Biochemist: The target is a helix-turn-helix transcriptional regulator from Faecalicoccus: MIQSHIRVKEILACFYQHRKLNYLFSSSSHSYFEFTYVDAGNLYTVVDDKEYILHSSQCMVYYPNQKHSQFTNAFSGCSCLTILFEMEMNIPESLKNKIILASQQIRLEMKRFIKEIQFDSWMHTEMSLVIFQRILIQALLEQRNSKKESRELVTDDELEPILLYIENHMDKDISVEELCRIFSVSRSSLQSMFRNDLNLTPKQYIADVKMKRAKLLLQEHGYTISEIAYQLGYHSLYYFSRKFKAYFGISPSEYTKSLPQ

The starting nanobody, numbered sequentially along its chain, is: EVQLVESGGGLVQPGGSLRLSCAASGFTISRYFMSWVRQAPGKGLEWIGRIFSKGVTQYNPSLKSLVTISRDNSKNTLYLQMNSLRAEDTATYYCARYSGKGTVYDDDFDIWGQGTTVTVSS

Co-folded model of the target and the binder:
């Protein structure tokens, strides 16, 4: 069956948002679509009375008038991209009430989108619309292909426990060898899973989630930079600060000074 | 110079209504995400809601039934309408402009007003 053409009418708002520990946005609904992509951390969501956990690199589409809430736990906040949008035509309901794991292609487009929303030009609006339209189309294609090739996607089930382990044990110095041992996978198999699904090495992924977590913790104002480095398994404040600056372009102290009181 | 100036505060009876204004100068208010935030005496900051550049609003769910945020682009002014006021709504009310281009962080404001005080008392 040929799927209907989709067309995004307008992006009503798009924003990259940091949410602290124990964040709660209680149940609401609205007439527009909402797309949420978790870039770092974990986001709990209840949609039409069903609970989901969105991990890093996972997305959800909230359809018009769906009752939904979003929250974080006491251990992890999150960074997420939110896009509020209208459609010219309805999105096929195959994405409704589903966690979308961002494929390599979707993650690349998401990185482009996040960078694009940081620029304030009038052509920015048109580019953002094109990128988001491609993300939605790719998600629909992958959902359709997943049904046809469900047996061939069993290896994706092996990756998700590993991602969850990394995100829940960031206070440790997690090694690739440890992951291989715990999950009984070869180093080459682990590298392939991360490359194919995330376009990162396991080492790059661990660093990525730790740095993004560090940024969230700095935003909360409840911890010193030294405490944050320790909580993320770093043994040297100097090393942590250099990694943070290399990753974000500014030091942890400079970032903290840029935050409102 | 970039500035936000709140006005419209004062003494109000319980159950009353009040509209606060926030006049912006030095920038075009409709090009930014804007927020209302309040601080009750001795308490921390409480986010009330925000208005996106295209006019879509989002509210603190606990305050959603009490408040309405609006904007008059021709006057470069943001408004907060409050209804059915209670003693616990006594606070200093601030408007604030979000920093960043398309980024919304909790408490990520680069420009704040001086605040206007609302007292709800019989």
């Amino acid at each position: 069956m040929i799927q209907s053409h989709i067309r995004v009418k307008e992006i009503l708002a798009c924003f990259y948002q940091h949410r602290k520990l124990n964040y709660l946005f209680s149940s609401s609904s609205h007439s527009y679509f909402e797309f949420t992509y978790v870039d770092a951390g974990n986001l709990y969501t209840v949609v039409d009375d069903k609970e989901y956990i969105l991990h890093s690199s996972q997305c959800m589409v909230y359809y018009p008038n769906q009752k939904h809430s979003q929250f974080t736990n006491a251990f992890s906040g999150c960074s997420c991209l939110t896009i509020l949008f209208e459609m010219e035509m309805n999105i096929p309901e195959s994405l409704k009430n589903k966690i979308i794991l961002a494929s390599q292609q979707i993650r690349l487009e998401m990185k482009r989108f996040i960078k694009e929303i940081q620029f304030d030009s009038w052509m920015h609006t048109e580019m953002s619309l094109v990128i988001f339209q491609r993300i939605l189309i790719q998600a629909l294609l992958e959902q359709r292909n997943s049904k046809k090739e469900s047996r061939e996607l069993v290896t994706d089930d092996e990756l998700e426990p590993i991602l969850l382990y990394i995100e829940n044990h960031m206070d440790k110095d997690i090694s690739v060898e440890e992951l291989c041992r715990i999950f009984s996978v070869s180093r080459s198999s682990l590298q392939s899973m991360f490359r194919n699904d995330l376009n990162l090495t396991p080492k790059q992924y661990i660093a990525d989630v730790k740095m993004k977590r560090a940024k969230l913790l700095l935003q909360e104002h409840g911890y010193t930079i030294s405490e944050i480095a320790y909580q993320l398994g770093y043994h040297s404040l100097y090393y942590f600060s250099r990694k943070f600056k290399a990753y974000f372009g500014i030091s942890p102290s400079e970032y903290t000074k840029s935050l409102p009181q | 110079e970039v500035q936000l100036v709140e006005s419209g505060g004062g003494l109000v009876q319980p159950g009353g209504s009040l509209r606060l204004s926030c006049a912006a100068s030095g920038f075009t208010i409709s090009r930014y995400f804007m927020s209302w935030v309040r601080q009750a005496p001795g308490k921390g900051l409480e986010w009330i809601g925000r208005i996106f550049s295209k006019g879509v609003t989002q509210y603190n769910p606990s305050l959603k039934s009490l408040v309405t945020i609006s904007r008059d682009n021709s006057k470069n002014t943001l408004y907060l309408q409050m209804n059915s006021l209670r003693a616990e709504d006594t606070a200093t009310y601030y408007c604030a402009r979000y920093s960043g281009k398309g980024t919304v962080y909790d408490d990520d404001f680069d420009i704040w007003g001086q605040g206007t005080t609302v007292t709800v008392s019989s």

Structural biologist: All structures and outcomes here are computed, and none has been confirmed by experiment.

Biochemist: Should the binder replacement R31Y go into affinity maturation?

Structural biologist: It's optional; predicted binding seems unaffected. Arg31 in CDR1 forms a salt bridge with the target's Asp120, whereas tyrosine finds no lasting partner. That bridge apparently contributes little. The starting design remains the incumbent, our best so far.

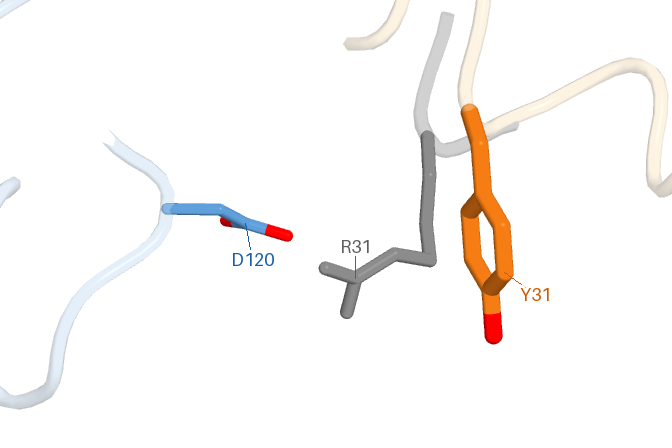
R31Y beside target Asp120, with the old side chain gray, the new one orange and the target blue. These views use one predicted model apiece and draw its polar contacts as dashes; the text follows the consensus of the predictions, so the two can differ.

Biochemist: Does F52W/V104L make a better or a worse binder?

Structural biologist: A far worse one, by prediction. In the incumbent, CDR2's Phe52 rests against target Ala13, Phe15 and Leu84, while CDR3's Val104 touches target Phe15 and shares a backbone hydrogen bond with Tyr16. The variant cannot be placed reliably. Either larger side chain might crowd the site, but this round cannot separate them.

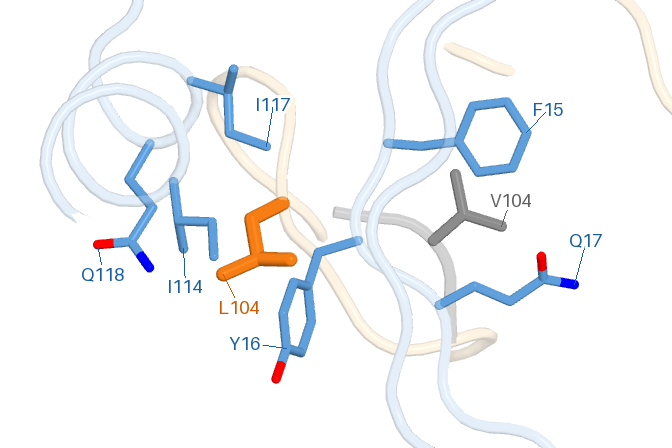
V104L laid onto the earlier pose, near target Phe15, Tyr16 and Gln17.

Biochemist: Does G102L make it a weaker binder?

Structural biologist: Stronger, in fact, as modelled. Gly102 in CDR3 offers only a backbone hydrogen bond to target Tyr16. Leucine keeps that and reaches the target's Cys14, Phe15, Ile114 and Gln118, probably burying nonpolar surface between strand and helix. G102L is carried forward.

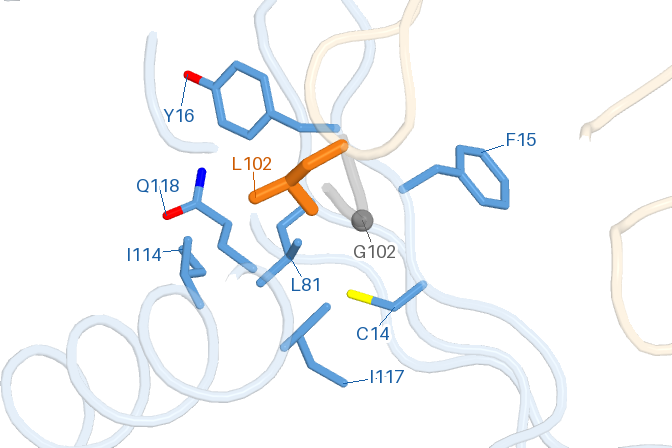
G102L among target Cys14, Phe15, Tyr16, Ile114 and Gln118.

Biochemist: True or false: the R50G variant and the incumbent bind about equally?

Structural biologist: False; the variant is predicted to bind far worse. Arg50 in CDR2 only grazes target Gln17, yet with glycine no dependable binding arrangement emerges. That slight contact doesn't explain the loss; perhaps arginine supports the neighbouring binder loops.

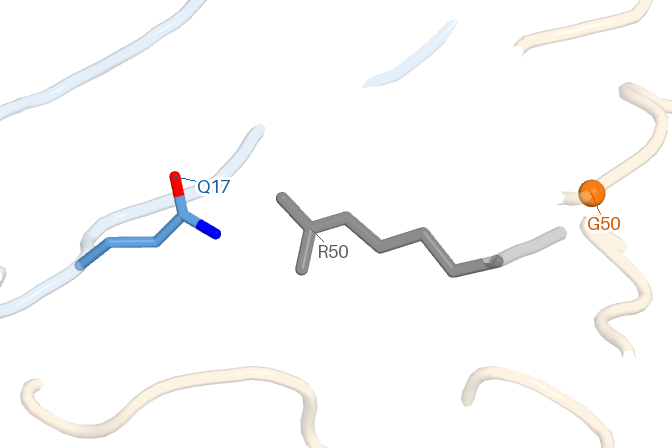
R50G beside target Gln17.

Biochemist: Would a K54I variant lose its grip?

Structural biologist: Yes, its modelled grip loosens greatly. Lys54 in CDR2 forms a salt bridge with target Glu10, hydrogen-bonds to the backbone of Ile11 and leans on Leu12. Isoleucine's side chain can supply neither polar interaction, which may be why the variant's placement becomes uncertain.

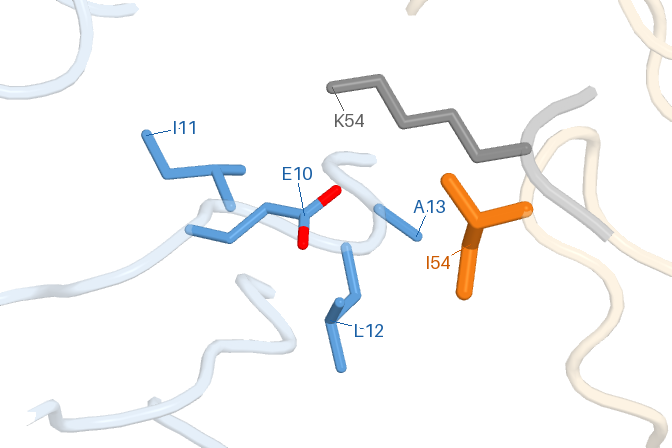
K54I near target Glu10, Ile11 and Leu12.

Biochemist: Should F52V be taken forward?

Structural biologist: No; it is expected to undermine binding. Valine retains the contact with target Ala13 but loses Phe15 and Leu84, and a backbone hydrogen bond from binder Thr57 to target Tyr32 also goes. Valine seems too short to span this hydrophobic patch.

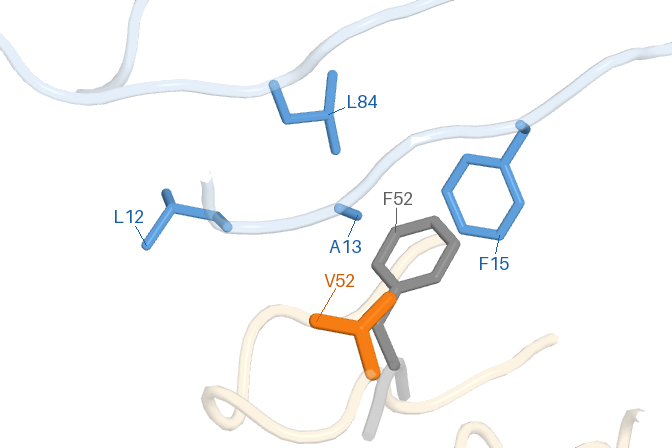
F52V facing target Ala13, Phe15 and Leu84.

Biochemist: How would you assess Y105H, better or worse?

Structural biologist: A far better binder in the prediction, and the new incumbent. Tyr105 in CDR3 lies against target His18; histidine stays there and adds a hydrogen bond to that residue's backbone. The smaller polar ring may suit this strand better. The gain comes although binder Lys54 loses its salt bridge and Leu102 loses touch with target Phe15 and Ile114.

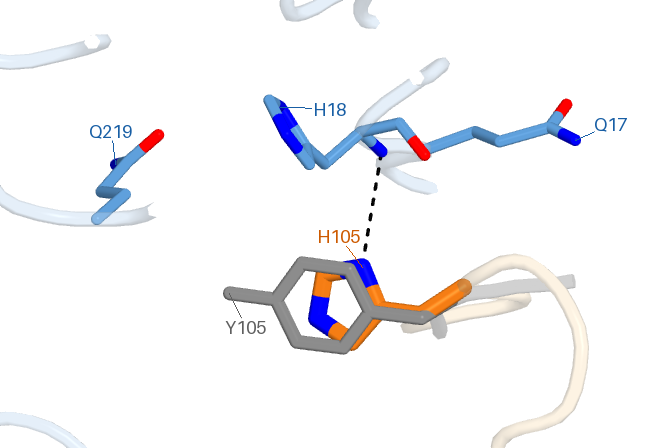
Y105H near target Gln17, His18 and Gln219.

Biochemist: I wonder whether T103I weakens the binder.

Structural biologist: Yes, computed binding is weaker. Thr103 in CDR3 just brushes target Tyr16, while isoleucine settles against Tyr16 and Gln118, and binder Lys54 regains its bridge. However, binder Phe33, Thr57 and Pro61 lose their respective interactions with target Phe15, Tyr32 and Ser28. Closer local packing seems to cost fit elsewhere.

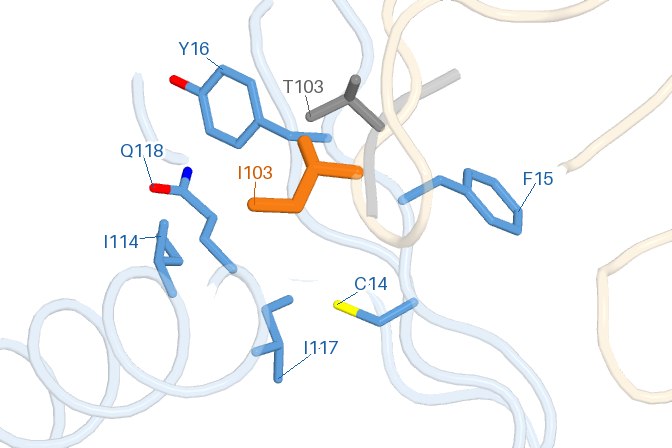
T103I near target Tyr16 and Gln118, with the old binder laid onto the new pose.

Biochemist: Suppose I claim Q58D leaves binding about the same. True or false?

Structural biologist: False; predicted binding is much poorer. Gln58 in CDR2 sits against target Phe25, and the aspartate variant yields no trustworthy pose. A shorter, charged side chain is probably a poor neighbour for that aromatic ring.

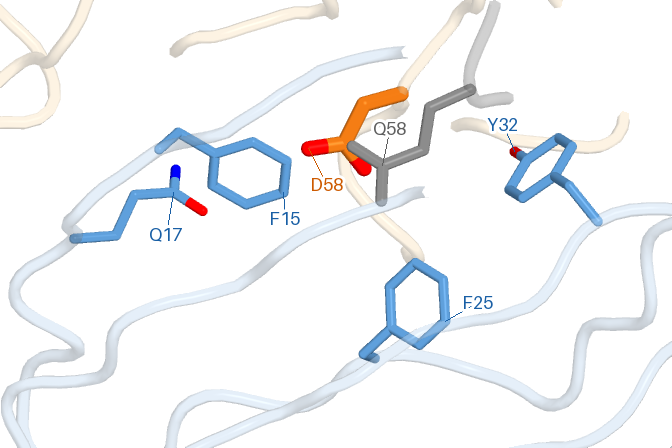
Q58D near target Phe15, Phe25 and Tyr32.

Biochemist: Would F52W on its own loosen the binder's hold?

Structural biologist: Yes, sharply, according to the prediction. Phenylalanine fits against target Ala13, Phe15 and Leu84, but with tryptophan there is no convincing complex. Since valine also does worse, the patch appears selective for size and shape. This replacement could account for the F52W/V104L result, leaving V104L's own effect unknown.

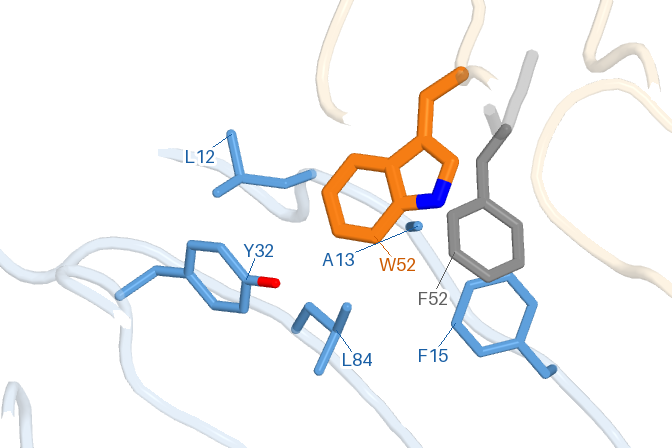
F52W facing target Ala13, Phe15 and Leu84.

Biochemist: Does F33W belong in affinity maturation?

Structural biologist: No; it is predicted to undermine binding severely. Phe33 in CDR1 touches target Phe15, and tryptophan reaches Cys14 as well. Binder Lys54 recovers its bridge to target Glu10, while binder Val104 loses target Gln17. These changes don't readily explain so large a drop, though the bulkier ring may disturb CDR3.

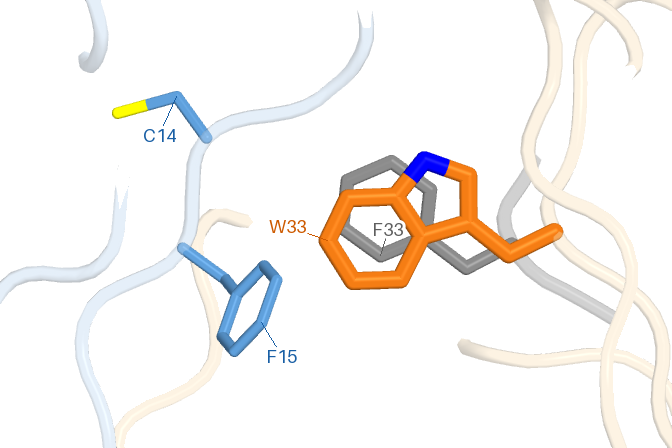
F33W beside target Cys14 and Phe15.

Biochemist: Is the Q58Y/V104G variant a better or a worse binder?

Structural biologist: Far worse, as computed. In the incumbent, Gln58 meets target Phe25, and Val104 meets target Phe15 and Gln17 while pairing with the Tyr16 backbone. The variant's position is unresolved. Tyrosine could crowd its site, and glycine could sacrifice packing and loosen the loop, but neither can be blamed individually.

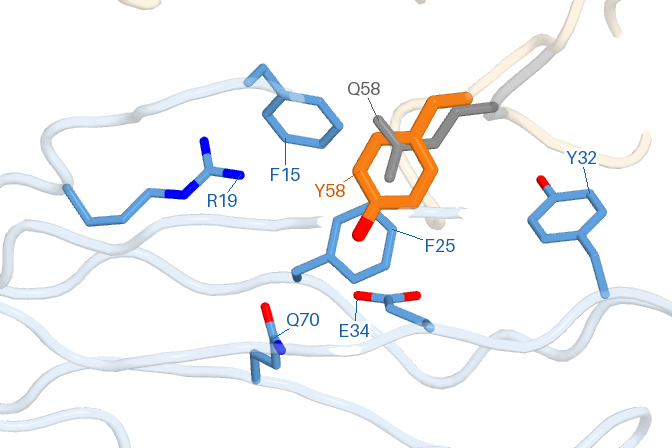
Q58Y near target Phe15, Phe25 and Tyr32.

Biochemist: Can you tell me whether V56P makes binding weaker?

Structural biologist: Yes, much weaker in the model. Proline at this CDR2 position touches target Leu12 and Tyr32 just as valine does, but the binder shifts. Its Val104 loses target Gln17, while its Lys54 regains the salt bridge. Proline's constrained backbone may reshape the loop.

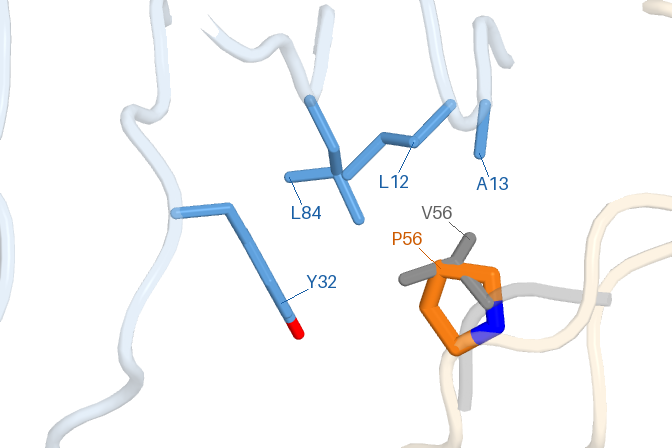
V56P beside target Leu12 and Tyr32.

Biochemist: True or false: G100S/H105D binds about as well as the incumbent?

Structural biologist: False; it is predicted to bind far better, and becomes the incumbent. In CDR3, neither glycine nor serine at position 100 makes a persistent target contact, and Asp105 keeps histidine's packing and hydrogen bond with target His18. Binder Leu102 gains packing against target Phe15 and Tyr16, while binder Phe33 and Pro61 lose target Phe15 and Ser28, respectively. The loop may sit better along the strand, but the credit belongs to the pair.

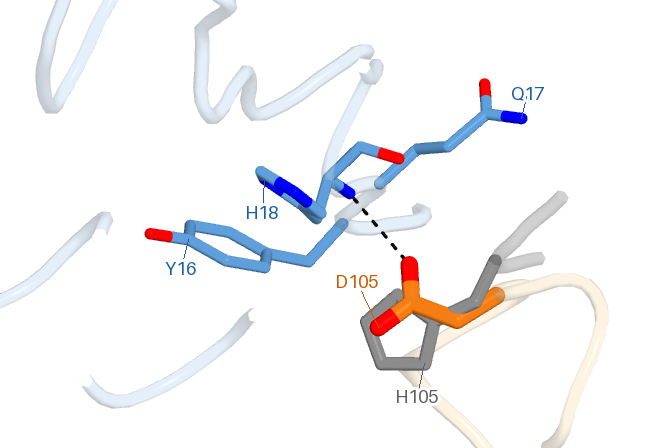
H105D near target Tyr16, Gln17 and His18.

Biochemist: Which design ranks highest overall?

Structural biologist: The one carrying G100S/G102L/Y105D relative to the start, which it far exceeds in predicted binding: EVQLVESGGGLVQPGGSLRLSCAASGFTISRYFMSWVRQAPGKGLEWIGRIFSKGVTQYNPSLKSLVTISRDNSKNTLYLQMNSLRAEDTATYYCARYSSKLTVDDDDFDIWGQGTTVTVSS

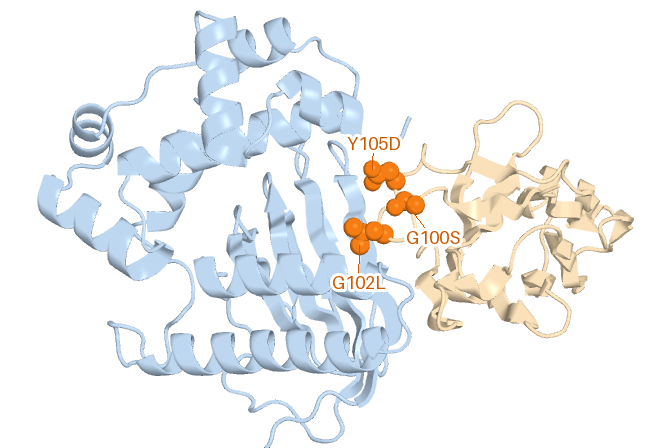
The final complex, with the target pale blue, the binder pale orange and side chains that differ from the start as orange spheres.

Biochemist: So what does this target want from a binder?

Structural biologist: The predictions favor a CDR3 lying along the target strand from Cys14 to His18. Binder Leu102 and Val104 supply aliphatic packing around target Phe15 and backbone hydrogen bonds to Tyr16. Binder position 105 does best with a compact polar side chain that bonds to the target's His18 backbone: histidine or, better still, aspartate together with Ser100.

In CDR2, they favor phenylalanine at 52 for the hydrophobic patch, valine at 56 against target Leu12 and Tyr32, and neutral glutamine at 58, which joins framework Trp47 and Pro61 around target Phe25. Lysine is preferred at 54, where its hydrogen bond to the target's Ile11 backbone persists even without the salt bridge.

They disfavor tryptophan at binder positions 33 and 52, valine at 52, glycine in place of Arg50, isoleucine at 54 or 103, proline at 56 and aspartate at 58. Extra contacts from a bulkier side chain seem worth having only when the interface as a whole still fits.